# Designing a minibinder for an Arcanobacterium GntR-family regulator

The target was a GntR-family transcriptional regulator from Arcanobacterium, possibly a single domain of it.

Target sequence: MSVELTIDPTLSIPAHEQLTNQITGAILSGKLSPGSQLPTVRALARDLGIAPGTVMRTYTSLSDAGYITTARSKGTVVNGRKSNDDELAHHLTRLTQRYLVELHAFGFTENDAIAELARLSGTEA

Starting minibinder: SREAEQRALREALMDLVAMAEWYNNDYDELMAERGSMSEEEFREQFEELKEMREDFKIQYRQVLRMAEAFGADEETKRILEELKPLAE

Structure prediction before any mutation:
Amino acid sequence: MSVELTIDPTLSIPAHEQLTNQITGAILSGKLSPGSQLPTVRALARDLGIAPGTVMRTYTSLSDAGYITTARSKGTVVNGRKSNDDELAHHLTRLTQRYLVELHAFGFTENDAIAELARLSGTEA
Amino acid sequence: SREAEQRALREALMDLVAMAEWYNNDYDELMAERGSMSEEEFREQFEELKEMREDFKIQYRQVLRMAEAFGADEETKRILEELKPLAE
């Protein structure tokens, strides 16, 4: 698999959600095309240094959402897809809304968020 | 904090449930395919199921330790009791 997957244990986001987002993003962006084979649960768990149950939970979430199919004889395979651009745009909106909600909880404003994003992206203010 | 501990317990429990579900499905599929594979192929695949079950047992013990340390609600206790035969 040419897609590099990573887990950042310092993030507040659970490992299974980090994986779900990365694999969903790879599918919707076309980096993982229909018919692509995902690693076995054991192989991915070993490569990432996480529990097999975390990978199993990730694959179950992806299967329930219709992105993959798992079977013994076929392994775990990416399904055919419909409109990926619309789904990808929806995920961008959802992630941005979640980010803003959490920033507002700490008292930061949208202008604070814009400035910090510019700083992290290497854009000078 | 108590909220962080309860969240960690719930996450570990949900991992455990997923592991049990995967094991049961894999077992059923392997048994359904048994008649169409060689004895050597079956033995190798059954060994993989046994390894998956051992991983489950390790996680089950970890969830039990967390439940004892953090306190478990009745739903968590019920789920652990349902899963206990697979951990034995």

Every structure and outcome here was computed, and none has been confirmed by experiment.

## Helix 1 and the surface around target M56

The first variant combined A18E, L30P, E51Q and M52R, and the starting design was predicted to be by far the better binder. The binder's A18, on helix 1, had rested against the target's M56 and R57, while the other positions only grazed the target. The variant could not be placed reliably. Glutamate may have crowded the space that alanine filled, and proline can disrupt a helix, but neither was tested alone.

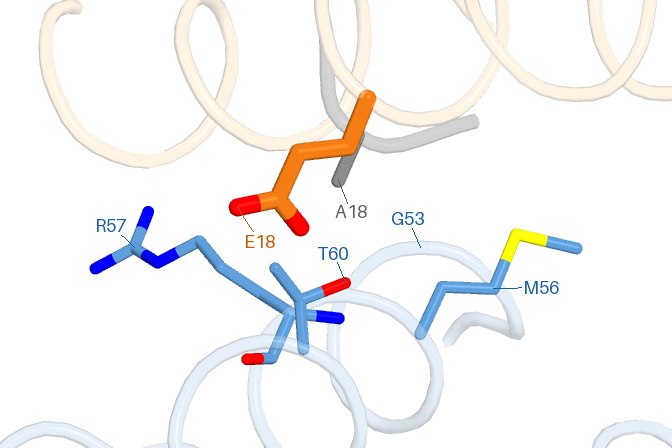
A18E near target G53, M56, R57 and T60, with the variant laid onto the earlier pose (old side chain gray, new one orange, target residues blue). Only one of the repeated predictions is pictured each time, with dashes for its possible hydrogen bonds; the text counts only contacts that most of the models share.

With W22H alone, the binder was expected to bind much worse. Its tryptophan had lain against the target's V41, M56, Y59 and T70, and hydrogen-bonded to T60 and the M56 backbone. The smaller, more polar histidine gave no dependable pose, suggesting that the starting design relied on that broad ring.

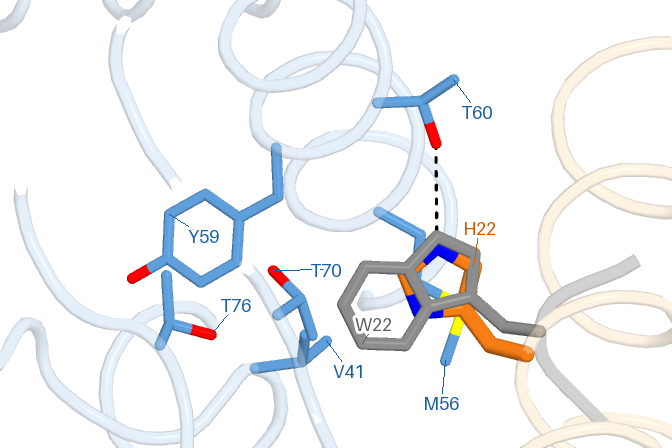
W22H among target V41, M56, Y59, T60, T70 and T76.

According to the model, M14L with Q59E likely enhanced binding, and this variant became the current lead. Leucine leaned on the target's R57 as methionine had. On helix 2, the new E59 just reached the target's A51, where glutamine had made no lasting contact, while binder E11 lost a backbone hydrogen bond to R57. These small shifts did not explain the gain or show which substitution supplied it.

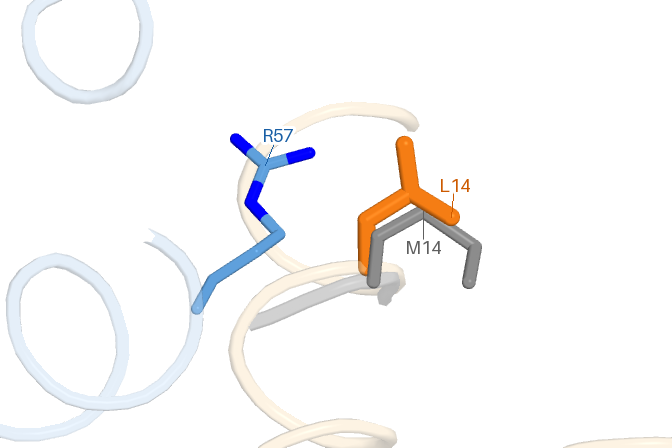
M14L beside target R57.

Pairing W22H with E33D left the current lead far ahead in predicted binding. Histidine touched the target's M56 and hydrogen-bonded to T60, but lacked tryptophan's contacts with V41, Y59 and T70. The binder's D33 formed a salt bridge with target R72, which E33 had only brushed, yet binder D26 lost its own. The charge pairing had moved while the packed surface shrank.

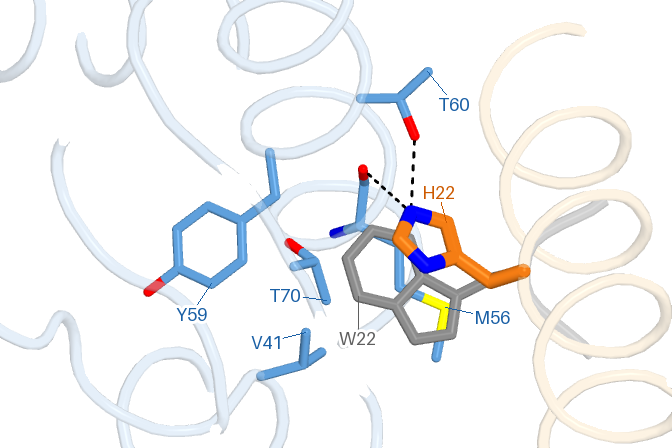
W22H with target V41, M56, Y59, T60 and T70.

With M19L in place, the modelled binder plausibly bound worse. Branched leucine covered the target's G53 and M56, just as flexible methionine had. On helix 2, binder D55 gained contact with target P52, and E59 a hydrogen bond to the target's G53 backbone, so the contacts gave no clear reason for the decline.

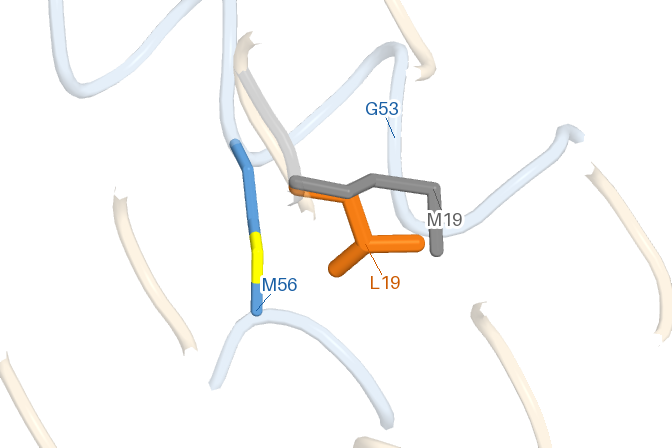
M19L against target G53 and M56.

## Contacts with the target's arginines

The prediction for E11Q, L14V, M19Y and L30F together was greatly diminished binding. All these helix 1 positions had touched the target: E11 met P14 and formed a salt bridge with R57, L14 lay on R57, M19 on G53 and M56, and L30 on R72. No trustworthy pose emerged. Losing a charge and adding bulky rings could both have contributed.

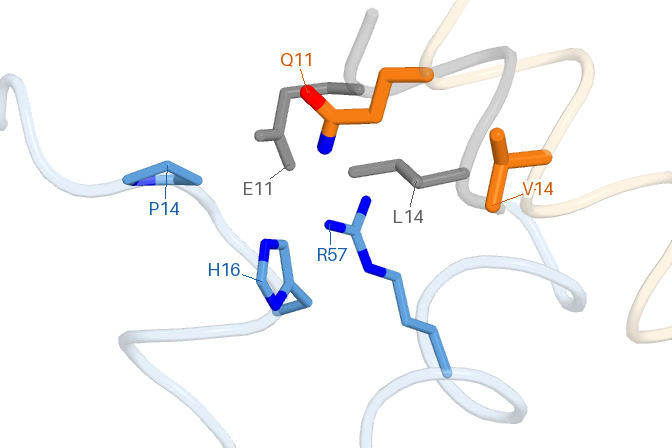
E11Q and L14V near target P14, H16 and R57.

Against E11Q with E51P, the current lead remained the better predicted binder. Neutral glutamine stayed on the target's P14 but offered R57 a hydrogen bond in place of a salt bridge. Proline kept the backbone hydrogen bond to target R42, though it might have strained helix 2. Binder D26 also lost its salt bridge to target R72, and E29 its contact there, so the cause was uncertain.

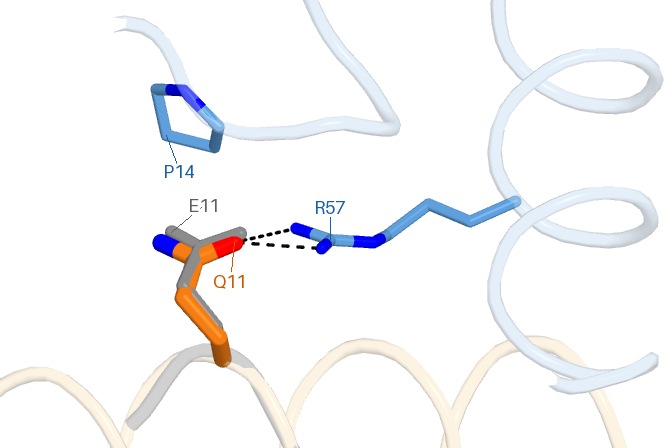
E11Q beside target P14 and R57.

Carrying L14A, L30F, E33K and M52F, the binder was expected to bind worse. Alanine still reached the target's R57, and F52 settled on target M56, which methionine had only skimmed. However, neither F30 nor K33 kept the earlier contact with target R72. Lysine's positive charge was plausibly a poor match for that arginine.

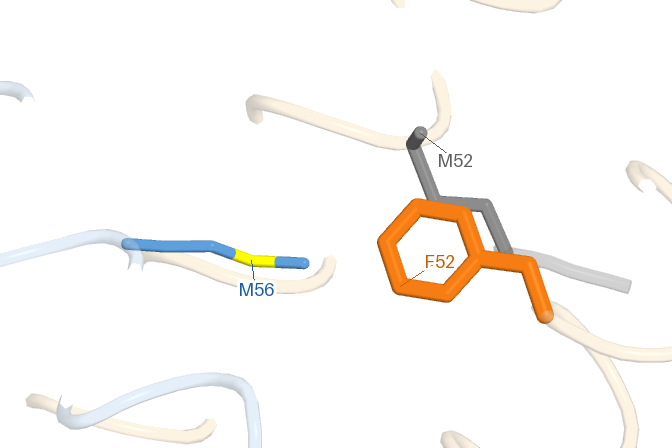
M52F beside target M56.

## Position 22 and the target's R72 loop

W22H was then tried alone on the current lead, and the model indicated that it likely diminished binding. Of tryptophan's partners on the target, V41, M56, Y59 and T70, histidine retained only M56. Binder E29 also slipped off target R72. In this background, the smaller ring seemed to leave too much uncovered.

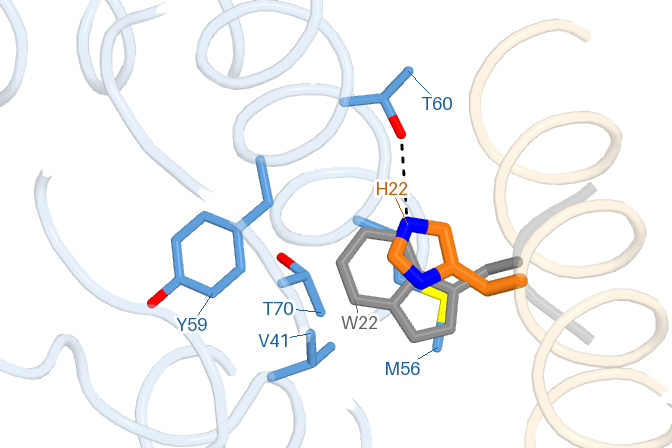
W22H facing target V41, M56, Y59, T60 and T70.

D26E also left the current lead as the better binder in the prediction. Both acids formed a salt bridge from helix 1 to the target's R72, so the contacts did not account for the difference. Glutamate's extra carbon may have made the pairing more flexible or less well aligned.

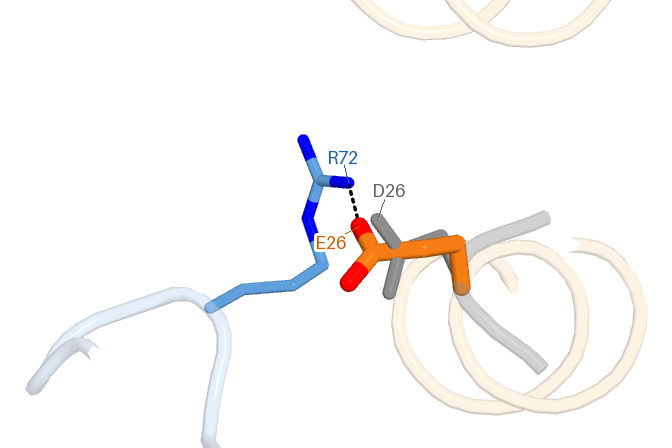
D26E beside target R72.

With E11D, L14D, Q45F and E51M, modelled binding was far worse. The shorter D11 lost both the target's P14 and the salt bridge to R57, making a backbone hydrogen bond to R57 instead, while D14 still lay against that arginine. On helix 2, F45 touched target R72 without glutamine's hydrogen bond, and M51 exchanged a backbone hydrogen bond to target R42 for packing. New contacts from binder M19 and D55 to target P52 apparently could not offset the lost polar interactions.

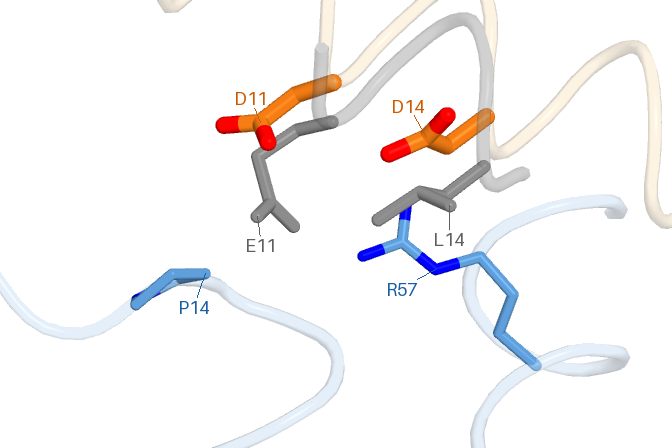
E11D and L14D near target P14 and R57.

By the model's account, W22H with Q45E likely weakened binding. Histidine again held only the target's M56. Glutamate at position 45 turned a hydrogen bond with target R72 into a salt bridge, and binder E29 gained one too, while D26 lost its own. The acid suited the arginine, but this pair of substitutions still fell short.

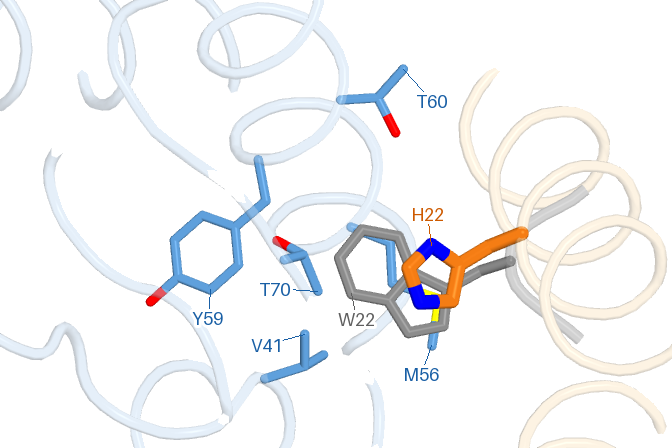
W22H near target V41, M56, Y59, T60 and T70.

The current lead was predicted to bind far better than a variant with W22F and L30I. Phenylalanine kept the target's V41 and M56 but missed Y59 and T70, and isoleucine lost leucine's contact with R72. Binder E11 also left target P14, and D26 lost its salt bridge to R72. Conservative hydrophobic swaps had thus coincided with losses at both ends of the interface.

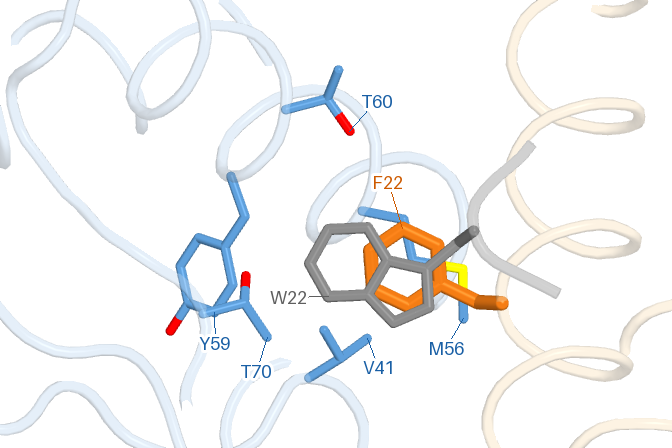
W22F among target V41, M56, Y59, T60 and T70.

With E11K, L14E, W22F and E29Q, the binder was expected to bind about the same, and the current lead stayed. The pose, however, was different. K11 paired with the target's D64 in place of R57, E14 left R57, F22 lay on V41, Y59 and T70, and Q29 moved from R72 to T40. This result therefore said little about what the original pose would tolerate.

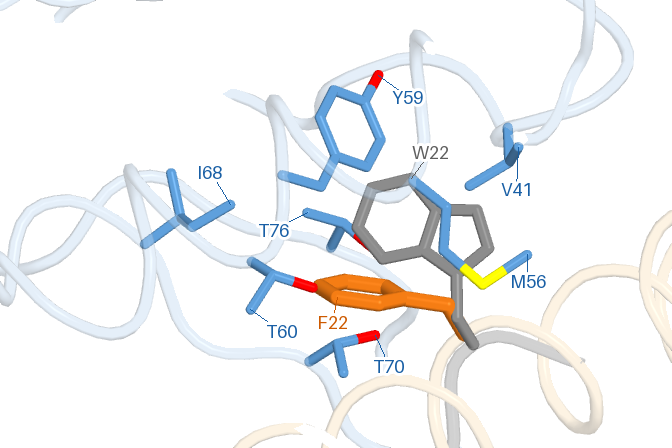
W22F near target V41, M56, Y59 and T70, with the old binder laid onto the new pose.

## Across both binder helices

Together, M19L, W22H, E44K and Q45E likely enhanced binding in the model, and this variant became the current lead. L19 kept the target's G53 and M56, H22 held only M56, and E45 formed a salt bridge with R72. Binder E11 gained a hydrogen bond to target H16, and D55 settled against target R42 and P52, while D26 lost its salt bridge to R72 and E29 its contact.

M19L alone and W22H with Q45E had both lowered predicted binding, and position 44 made no stable target contact before or after. The benefit seemed to depend on the combination, and no single substitution could take the credit.

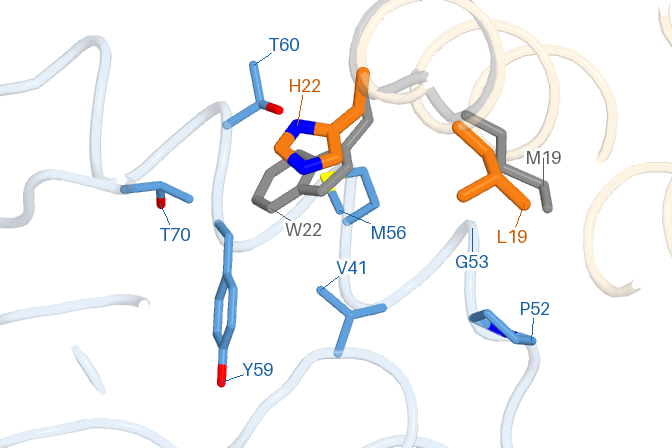
W22H and M19L with target V41, P52, G53, M56, Y59, T60 and T70.

A variant with H22R and L30I roughly matched the current lead in predicted binding and was not carried forward. Arginine lay on the target's M56 as histidine had, and isoleucine this time preserved the contact with R72. In this background, position 22 apparently did not need an aromatic ring.

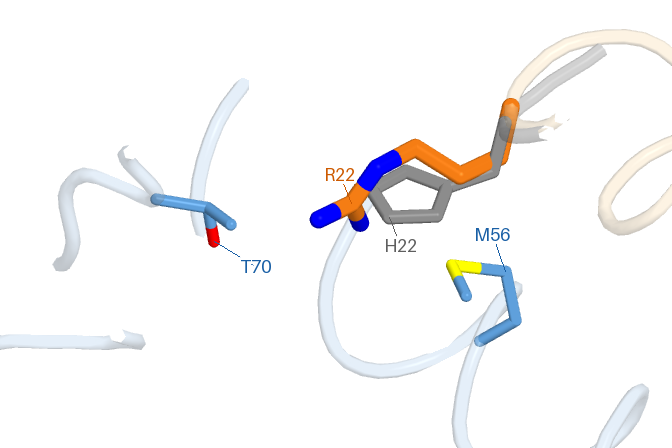
H22R near target M56 and T70.

With F56V in place, the modelled binder plausibly bound better, and it became the current lead. Neither side chain at this helix 2 position made lasting contact with the target. Binder A18 gained contact with target M56, while E11 lost its hydrogen bond to target H16 and D55 its packing against R42. The effect was presumably indirect, perhaps because a smaller residue let the helices settle differently.

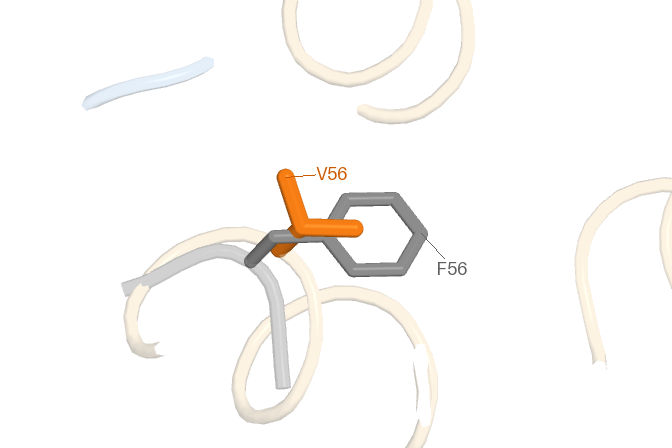
F56V, with no target residue close enough to be drawn.

L19M with E51D was predicted to diminish binding sharply. Leucine had covered the target's G53 and M56, and binder E51 had only grazed target R42. The variant had no reliable pose. Methionine had served in earlier leads, so either the new background disfavored it or aspartate, a poorer helix former than glutamate, contributed.

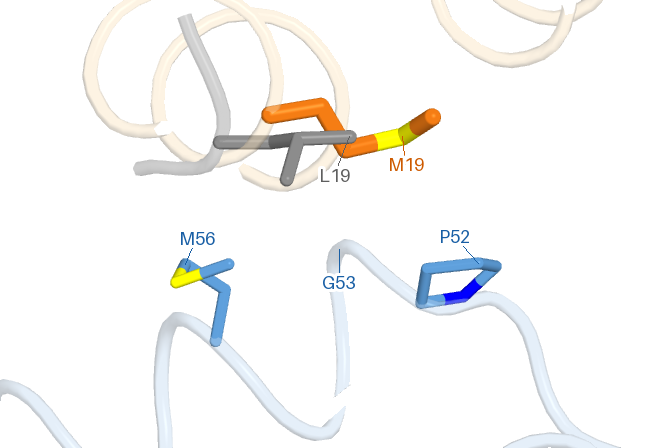
L19M near target P52, G53 and M56.

## What the predictions favor

The best design overall carried M14L, M19L, W22H, E44K, Q45E, F56V and Q59E. It had a confidently modelled interface and was predicted to bind far better than the start.

Final sequence: SREAEQRALREALLDLVALAEHYNNDYDELMAERGSMSEEEFRKEFEELKEMREDVKIEYRQVLRMAEAFGADEETKRILEELKPLAE

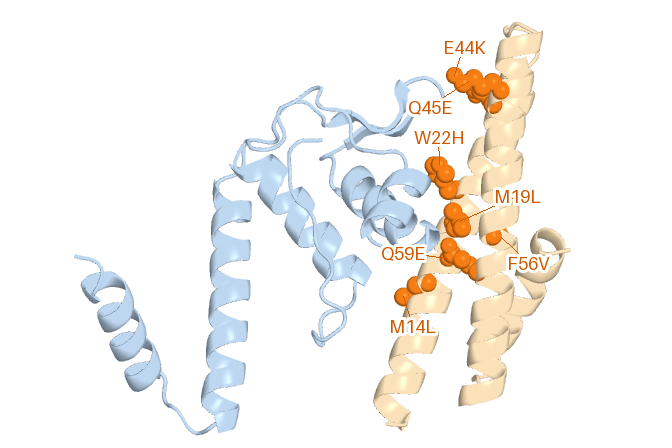
The final complex, with the target pale blue, the binder pale orange and side chains that differ from the start as orange spheres.

The predictions favor acidic side chains facing the target's arginines. Binder E11 and D15 formed salt bridges with R57, and D15 also hydrogen-bonded to T54. Binder E29, E33 and E45 paired with R72, supported by contacts from D26 and L30, while binder D55 paired with R42. Length seemed to matter as well as charge, with aspartate preferred to glutamate at position 26.

Between these charged regions, the models favor modest nonpolar residues: binder L14 on target R57, A18 on M56 and R57, and L19 on G53 and M56. Binder E59 added a hydrogen bond to the target's G53 backbone. Position 22 depended on context, preferring tryptophan in the early designs but accepting histidine or arginine against M56 later. Away from the target, valine was favored over phenylalanine at binder position 56.

The predictions argue against shrinking W22 in isolation or lengthening D26. More tentatively, since these changes came in groups, they discourage prolines in the helices, bulky rings at positions 19 and 30, a positive charge at position 33, and neutralizing or shortening E11 in this pose.